# Antibody design against a Bacillaceae fibronectin type III domain

This site offers an antibody little hydrophobic bulk to bury. Its loops and short stretches of strand present mostly small or polar side chains, a few charges and exposed backbone. The problem is to fit that surface while replacing the hydrogen bonds it makes with water.

The target, a fibronectin type III domain-containing protein from Bacillaceae, is possibly shown here as a single domain: TDLRNRGKQQVNSLTKKLLPDAPAGLTAGTPTATSVSLSWEAVTHESGISEYRIYQDGVQVGTSATSSYQVTGLTAETTYNFEVTTVSQGIESNKSVAVSVTTAAA

The starting antibody Fv is: VH: EVQLVESGAEVKKPGSSVKVSCKASGGTSSDYMITWVRQAPGQGLEWVGGFHSLAGVTNYAQKFQGRVTITADESTSTAYMELTSLTSEDTAVYYCARRSLSSGESDEPWGQGTLVTVSS VL: DIQLTQSPSSLSASVGDRVTITCQASQDVRKYLNWYQQKPGKAPNLLIYDASNLQTGVPSRFRGSGSGTDFTFTISSLQPEDIATYYCQQRQAIPFTFGQGTRLEIK

Predicted complex (target, then binder):
Amino acid sequence: TDLRNRGKQQVNSLTKKLLPDAPAGLTAGTPTATSVSLSWEAVTHESGISEYRIYQDGVQVGTSATSSYQVTGLTAETTYNFEVTTVSQGIESNKSVAVSVTTAAA
Amino acid sequence: EVQLVESGAEVKKPGSSVKVSCKASGGTSSDYMITWVRQAPGQGLEWVGGFHSLAGVTNYAQKFQGRVTITADESTSTAYMELTSLTSEDTAVYYCARRSLSSGESDEPWGQGTLVTVSS
Amino acid sequence: DIQLTQSPSSLSASVGDRVTITCQASQDVRKYLNWYQQKPGKAPNLLIYDASNLQTGVPSRFRGSGSGTDFTFTISSLQPEDIATYYCQQRQAIPFTFGQGTRLEIK
């Protein structure tokens, strides 16, 4: 019946309203052989945000309370893909557009 | 309220450099982004680059890469944009804008603009 | 780079008219599109951020809508002080490009 479809639509609408936006404007600074600084546009949400999560090649490597993060422990002359998410009220956003970074020579 | 005041108009010769300043006053925070935008006479707005204060990251439009440097002096609340190897195509008004990176902030003051004229 | 194309490039309208300006992005910018007003001889002024949010202090006759690649800016009842050039700007990805602008004149 339509009740199941109406319930799915209401849940999807509520989830979309609660889901924070993925960060925009993800940018990497000039990398070193072992590190790179990331920055992005701060995300707003009615319930506020609690943290950003940083992913390196799909694996979470850190969190940040602000719109930046320094990734460390990287290998020289290696290409990494970074993505960032926003968390609000325990709900994690989709991942941002990735930024590709190749570290410098040692 | 944050207000931005830019340095005065400049007349430059081709091949030289210009450094425009953008001083912020009133209630500034350490979490901000500075944006530089230029506008040639009778033309539209062109994004030059920006500076993200927390990460210390600068970013530039590709056409300016290698010729522009954006810096900030936190002790004087002043941002700078330096453009080198000037040509007549760089004649424009250069604006700075500042936006807080704190959540819930949408305010974006702009400077009054700095006319840079490049002529021989 | 994400190119933004505004339509029309210019228009004339009478006081009280409804004015509509569109902005089309070459790539998906989600909601991250701003609208600016620039009056002659002045710096740009932010009117609408993130597609549809009215900046504090901006009159309610200004409205923005859209998402993805197609965006609309509307003035519901044109006032004499609305003579300006209007620009869209995307903030989805560096460089944060602007549209070419729409010059609005009063008949």

Numbering runs sequentially along each chain, with no antibody scheme. Antibody residues are marked heavy or light. All structures and effects are computed, and none has been confirmed by experiment. Each mutant is compared with the template, the best design so far, and its mutations are kept only if it is predicted to do better.

## 1. Heavy A55V and light R91T

Heavy A55 in CDR-H2 grazes target S37, L38, S39 and S68, while light R91 in CDR-L3 lightly touches target A24, G25 and E41. Predicted affinity is lower, and the mutant cannot be placed reliably. Valine may crowd the strands, or threonine may remove useful positive charge near target E41; the pair does not separate these explanations.

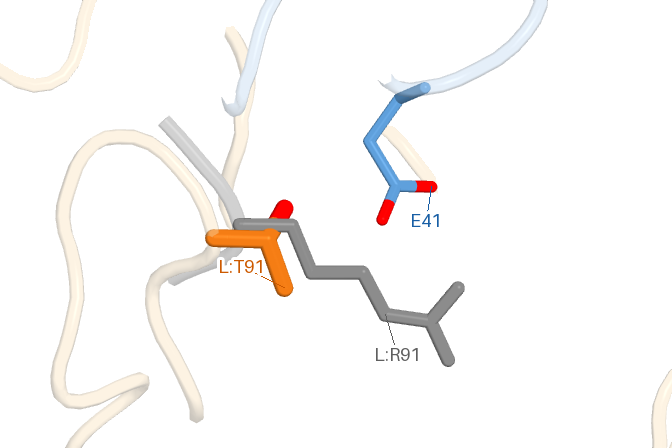
Light R91T is overlaid on the earlier pose near target E41, with the old side chain gray, the new one orange and target residues blue. Each close-up shows one of several predicted models, with close polar atoms joined by dashes; some don't hold up in repeat predictions, and the text doesn't count them.

## 2. Heavy L54Y

Heavy L54 in CDR-H2 rests against target T66. Tyrosine is predicted to impair binding. No dependable pose emerges, but the longer, rigid ring may fit this loop less well than leucine.

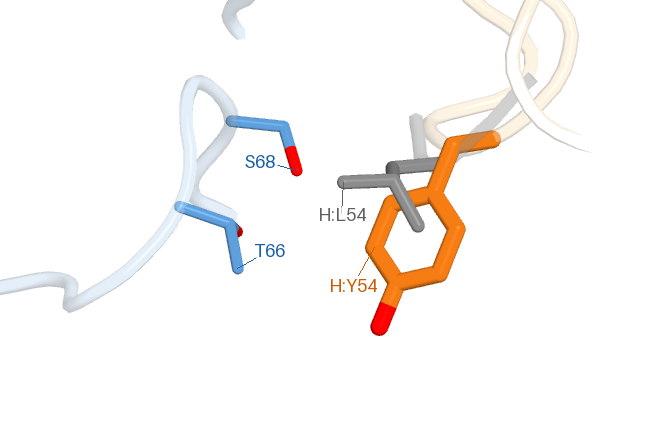
Heavy L54Y is shown with target T66 and S68.

## 3. Heavy A55S

This mutation adds a hydroxyl to heavy A55, at the fringe of target S37, L38, S39 and S68. The predicted effect is positive, and the mutant becomes the template. Serine touches the same residues just as lightly, while heavy H52 loses its hydrogen bonds to target S67. The contacts do not explain the gain, though a small polar group plausibly suits these serine-rich surroundings.

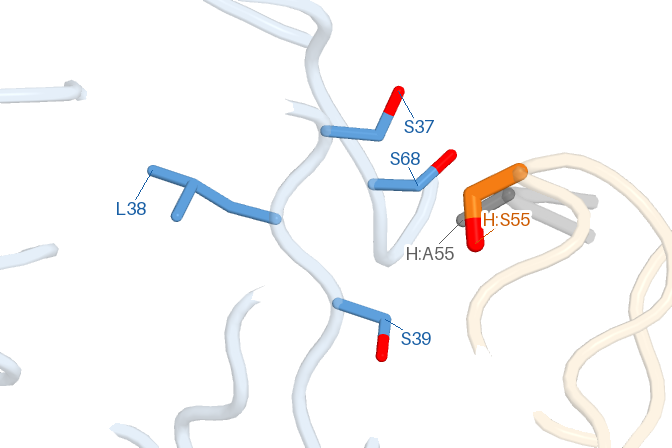
Heavy A55S is shown with target S37, L38, S39 and S68.

## 4. Heavy S55D and light R30K

Heavy S55 skims the target strands, and light R30 in CDR-L1 hydrogen-bonds to the backbone of target A22 and P23. Predicted affinity is much lower, with no trustworthy pose. Aspartate may be costly to dehydrate without a positive partner, and lysine offers fewer hydrogen-bonding options than arginine. Either could be responsible.

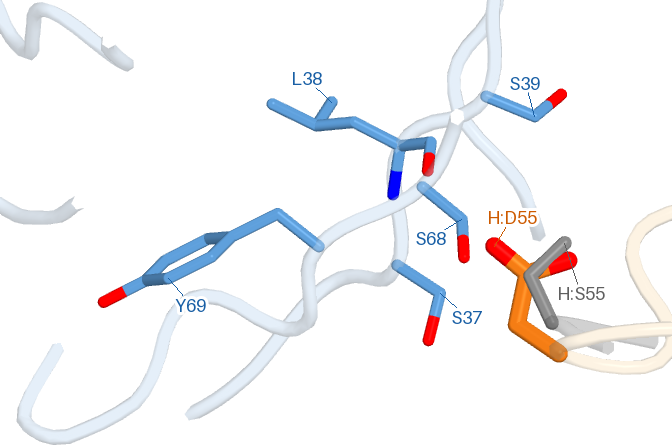
Heavy S55D is overlaid on the earlier pose beside target S37, L38, S39, S68 and Y69.

## 5. Heavy V57H

Heavy V57 in CDR-H2 lies against target T27, G29, S37 and S39. Histidine is predicted to destabilize the complex severely. The binding mode becomes uncertain, perhaps because a larger polar ring cannot sit where compact, nonpolar valine does.

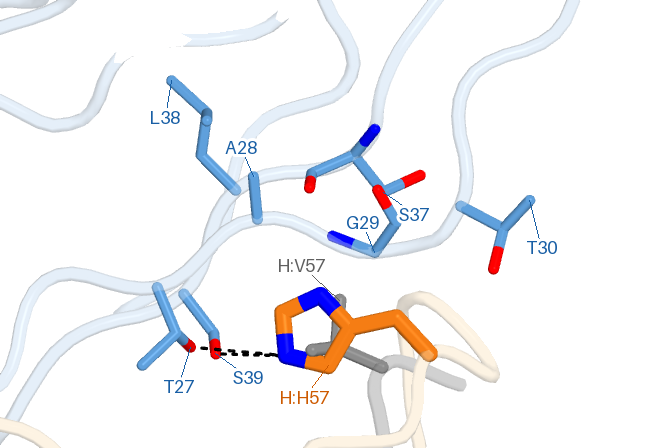
Heavy V57H is shown with target T27 through T30 and S37 through S39.

## 6. Light K31D

Light K31 in CDR-L1 forms a salt bridge with target D21. Reversing its charge has a strongly negative predicted effect and leaves no reliable pose. The likely cause is that an attraction gives way to repulsion between carboxylates.

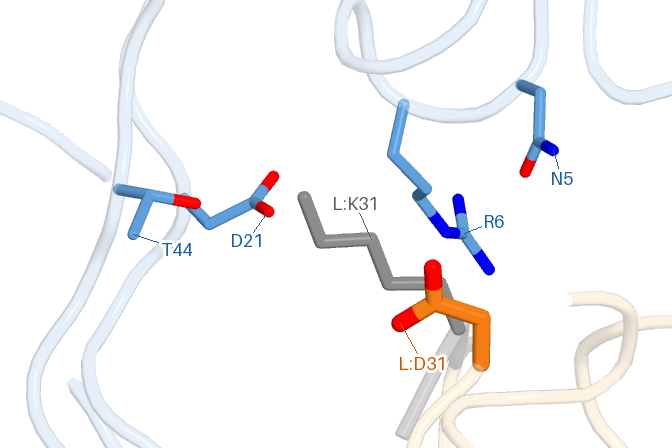
Light K31D is shown with target N5, R6, D21 and T44.

## 7. Light Y32E

Light Y32, also in CDR-L1, hydrogen-bonds to target D21 and covers target A24. Glutamate is predicted to impair binding greatly, and the complex cannot be modelled with confidence. It removes both the ring and the hydroxyl donor and, like the preceding mutation, probably brings unwelcome negative charge toward target D21.

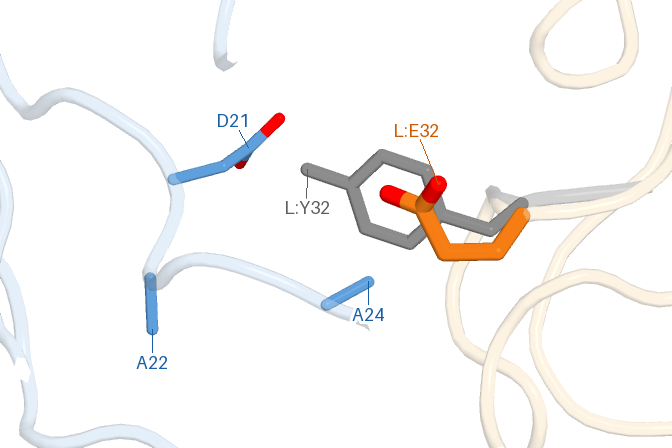
Light Y32E is overlaid on the earlier pose near target D21, A22 and A24.

## 8. Light Q92N and light F96W

In CDR-L3, light Q92 makes a backbone-to-backbone hydrogen bond with target G25, and light F96 leans on target G25 and E41. Together, the mutations are predicted to destabilize the complex. Asparagine preserves the backbone bond, whereas tryptophan keeps the contact with target E41 but loses target G25. That hints at a poor fit for the larger ring, without isolating it.

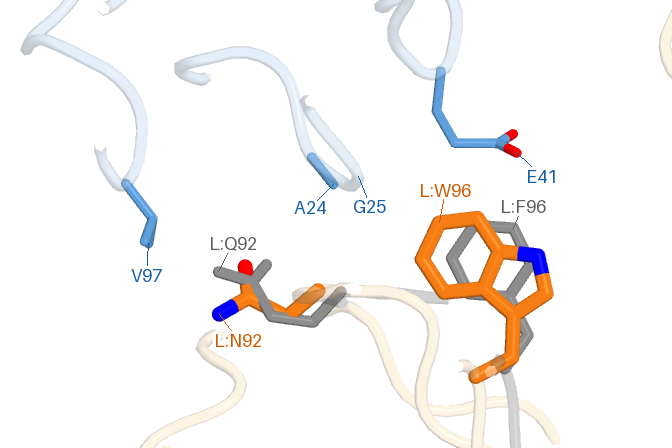
Light Q92N and light F96W are shown with target A24, G25, E41 and V97.

## 9. Heavy V57T

Threonine replaces a methyl with a hydroxyl where heavy V57 meets target T27, G29, S37 and S39. Predicted affinity is far lower, and no convincing pose remains. Since threonine nearly matches valine in shape, size cannot be the whole story. This mutation and heavy V57H both suggest that the position needs a nonpolar side chain.

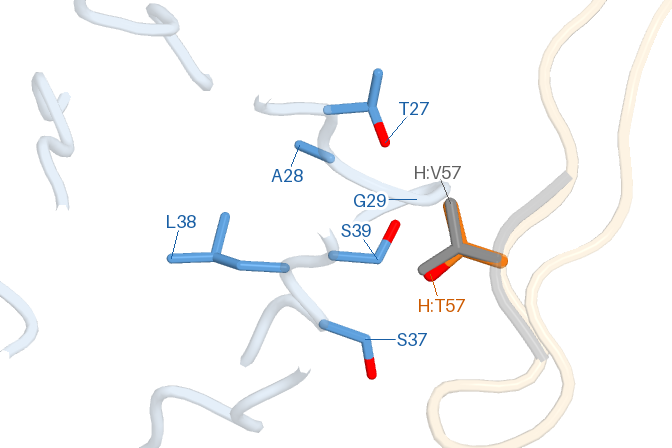
Heavy V57T is shown with target T27 through G29 and S37 through S39.

## 10. Heavy H52Y

In the template, heavy H52 of CDR-H2 sits against target S39 and S68. Tyrosine is predicted to improve binding greatly, making this mutant the template. Its ring contacts target T27 and S39, its hydroxyl bonds to target E41, and heavy S55 gains a hydrogen bond to target S39. Tyrosine probably helps by covering the surface while reaching a polar partner beyond histidine's range.

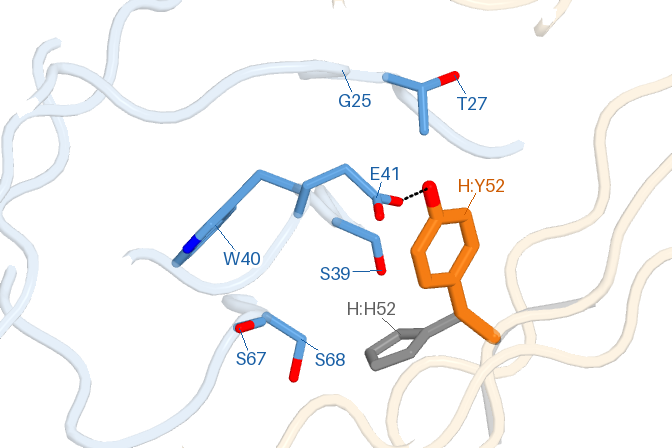
Heavy H52Y is shown with target G25, T27, S39, W40, E41, S67 and S68.

## 11. Heavy S55D and light R30N

Heavy S55 now hydrogen-bonds to target S39, and light R30 to the backbone of target A22. The predicted effect is strongly negative, with the pose unresolved. Both mutants containing heavy S55D fare poorly, which casts suspicion on the aspartate. Both also remove light R30, however, so the cause remains open.

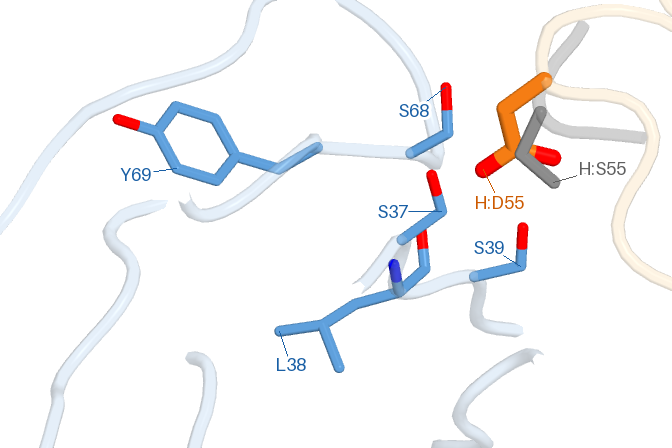
Heavy S55D is overlaid on the earlier pose near target S37, L38, S39, S68 and Y69.

## 12. Light Q92N and light I94L

Light Q92 bonds to target G25 through the backbone, and light I94 in CDR-L3 touches target T27. Predicted affinity is essentially unchanged, so the template stays. The new residues keep those interactions, although heavy N59 loses its packing on target T27 and light Y32 its packing on target A24. A backbone bond can plausibly survive a shorter side chain, which points further toward tryptophan as the problem in mutant 8.

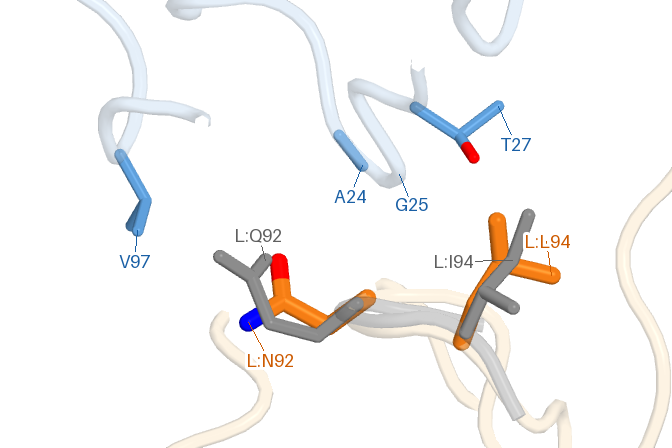
Light Q92N and light I94L are shown with target A24, G25, T27 and V97.

## 13. Heavy Y52L

Heavy Y52 spans target T27 and S39 and hydrogen-bonds to target E41. With leucine, predicted affinity is much lower and the pose is in doubt. Hydrophobicity alone seems insufficient, since leucine lacks the flat ring, the reach and the hydroxyl.

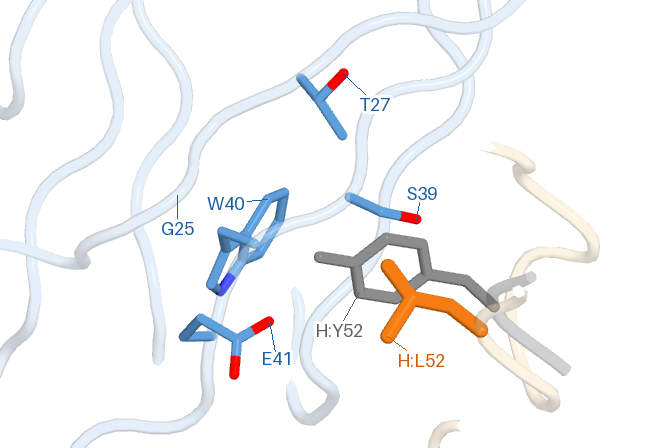
Heavy Y52L is overlaid on the earlier pose with target G25, T27, S39, W40 and E41.

## 14. Heavy L101V and light F96R

Heavy L101 in CDR-H3 contacts target A42, while light F96 lies against target G25 and E41. The pair is predicted to stabilize the complex, and both mutations enter the template.

Valine contacts target A42 and T44, and arginine forms a salt bridge with target E41. Heavy Y52 trades its bond to target E41 for the backbone of target G25. Heavy D31 gains a hydrogen bond to target S67 and heavy M33 packs against target E41, while heavy V57 loses target S37 and S39. Charge pairing and a snugger CDR-H3 may both contribute, but neither mutation is tested alone.

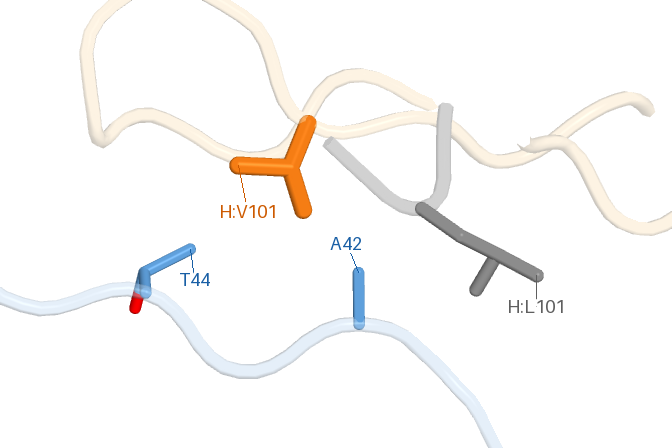
Heavy L101V is shown near target A42 and T44, with the old binder overlaid on the new pose.

## 15. Heavy D31T and heavy G104Y

Heavy D31 in CDR-H1 hydrogen-bonds to target S67, and heavy G104 in CDR-H3 just brushes target T44 and H45. The mutations are predicted to impair binding severely. Threonine holds no lasting contact, and tyrosine only grazes target T44, H45 and G48. Heavy V57 regains target S39, but heavy N59 stops packing on target T27, and heavy R99 loses its packing on target E41 and its bond to the target A42 backbone. The missing aspartate, a CDR-H3 distorted by losing glycine, or both could explain this.

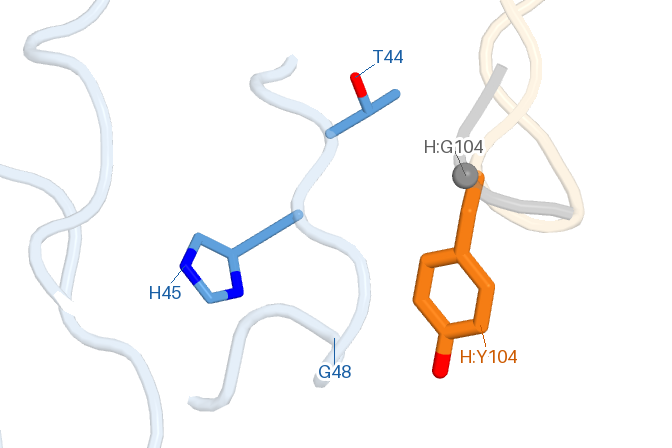
Heavy G104Y is shown with target T44, H45 and G48.

## 16. Heavy R99K

Heavy R99 in CDR-H3 packs against target E41, forms a salt bridge with it and hydrogen-bonds to the backbone of target A42. The predicted effect of lysine is negative. Of these interactions, only the salt bridge survives. Light I94 gains contact with target T27, but heavy D31 loses target S67, and heavy Y52 loses target G25 and W40. Arginine's broad guanidinium appears to provide an anchor that charge alone does not.

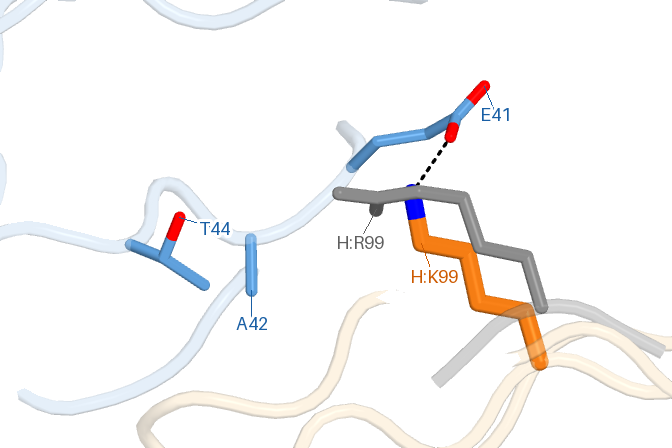
Heavy R99K is shown with target E41, A42 and T44.

## 17. Heavy Y52H

This mutation restores histidine where heavy Y52 bonds to the target G25 backbone and covers target T27, S39 and W40. Predicted affinity is lower. Histidine retains only target S39, and heavy D31, M33 and S55 lose their respective interactions with target S67, E41 and S39. Heavy V57 and light R30 recover earlier contacts, apparently without compensating. Tyrosine's reach again seems to matter, perhaps also for positioning its neighbors.

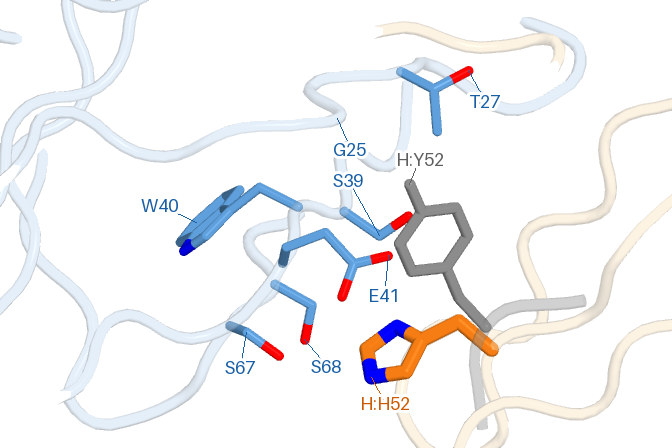
Heavy Y52H is shown with target G25, T27, S39, W40, E41, S67 and S68.

## What the target wants

The best design is mutant 14, which carries heavy H52Y, A55S and L101V with light F96R. Its modelled interface is confident, and its predicted affinity is far higher than the starting antibody's.

Its sequence is: VH: EVQLVESGAEVKKPGSSVKVSCKASGGTSSDYMITWVRQAPGQGLEWVGGFYSLSGVTNYAQKFQGRVTITADESTSTAYMELTSLTSEDTAVYYCARRSVSSGESDEPWGQGTLVTVSS VL: DIQLTQSPSSLSASVGDRVTITCQASQDVRKYLNWYQQKPGKAPNLLIYDASNLQTGVPSRFRGSGSGTDFTFTISSLQPEDIATYYCQQRQAIPRTFGQGTRLEIK

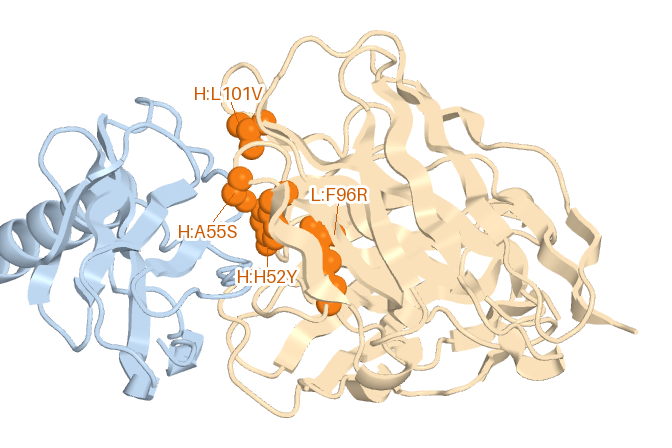
The final complex shows the target in pale blue and the binder in pale orange, with side chains that differ from the start as orange spheres.

The predictions favor positive charge facing the target's acidic residues. Target E41 forms salt bridges with heavy R99, light R91 and light R96, and arginine outperforms lysine at heavy 99. Target D21 pairs with light K31, next to the aromatic light Y32.

In CDR-H2, they favor tyrosine at heavy 52, leucine at heavy 54, a small hydroxyl at heavy 55 and nonpolar valine at heavy 57. The support for heavy D31, V101 and G104 and for light R30, R91 and R96 comes only from paired mutations. Light 92 binds target G25 through its backbone and, like light 94, appears to tolerate conservative change.

The predictions argue against acidic residues at light 31 and 32, polar replacements at heavy 57, leucine or histidine at heavy 52, and a bulky ring at heavy 54. Less certainly, they also disfavor aspartate or valine at heavy 55, tryptophan at light 96 and tyrosine at heavy 104.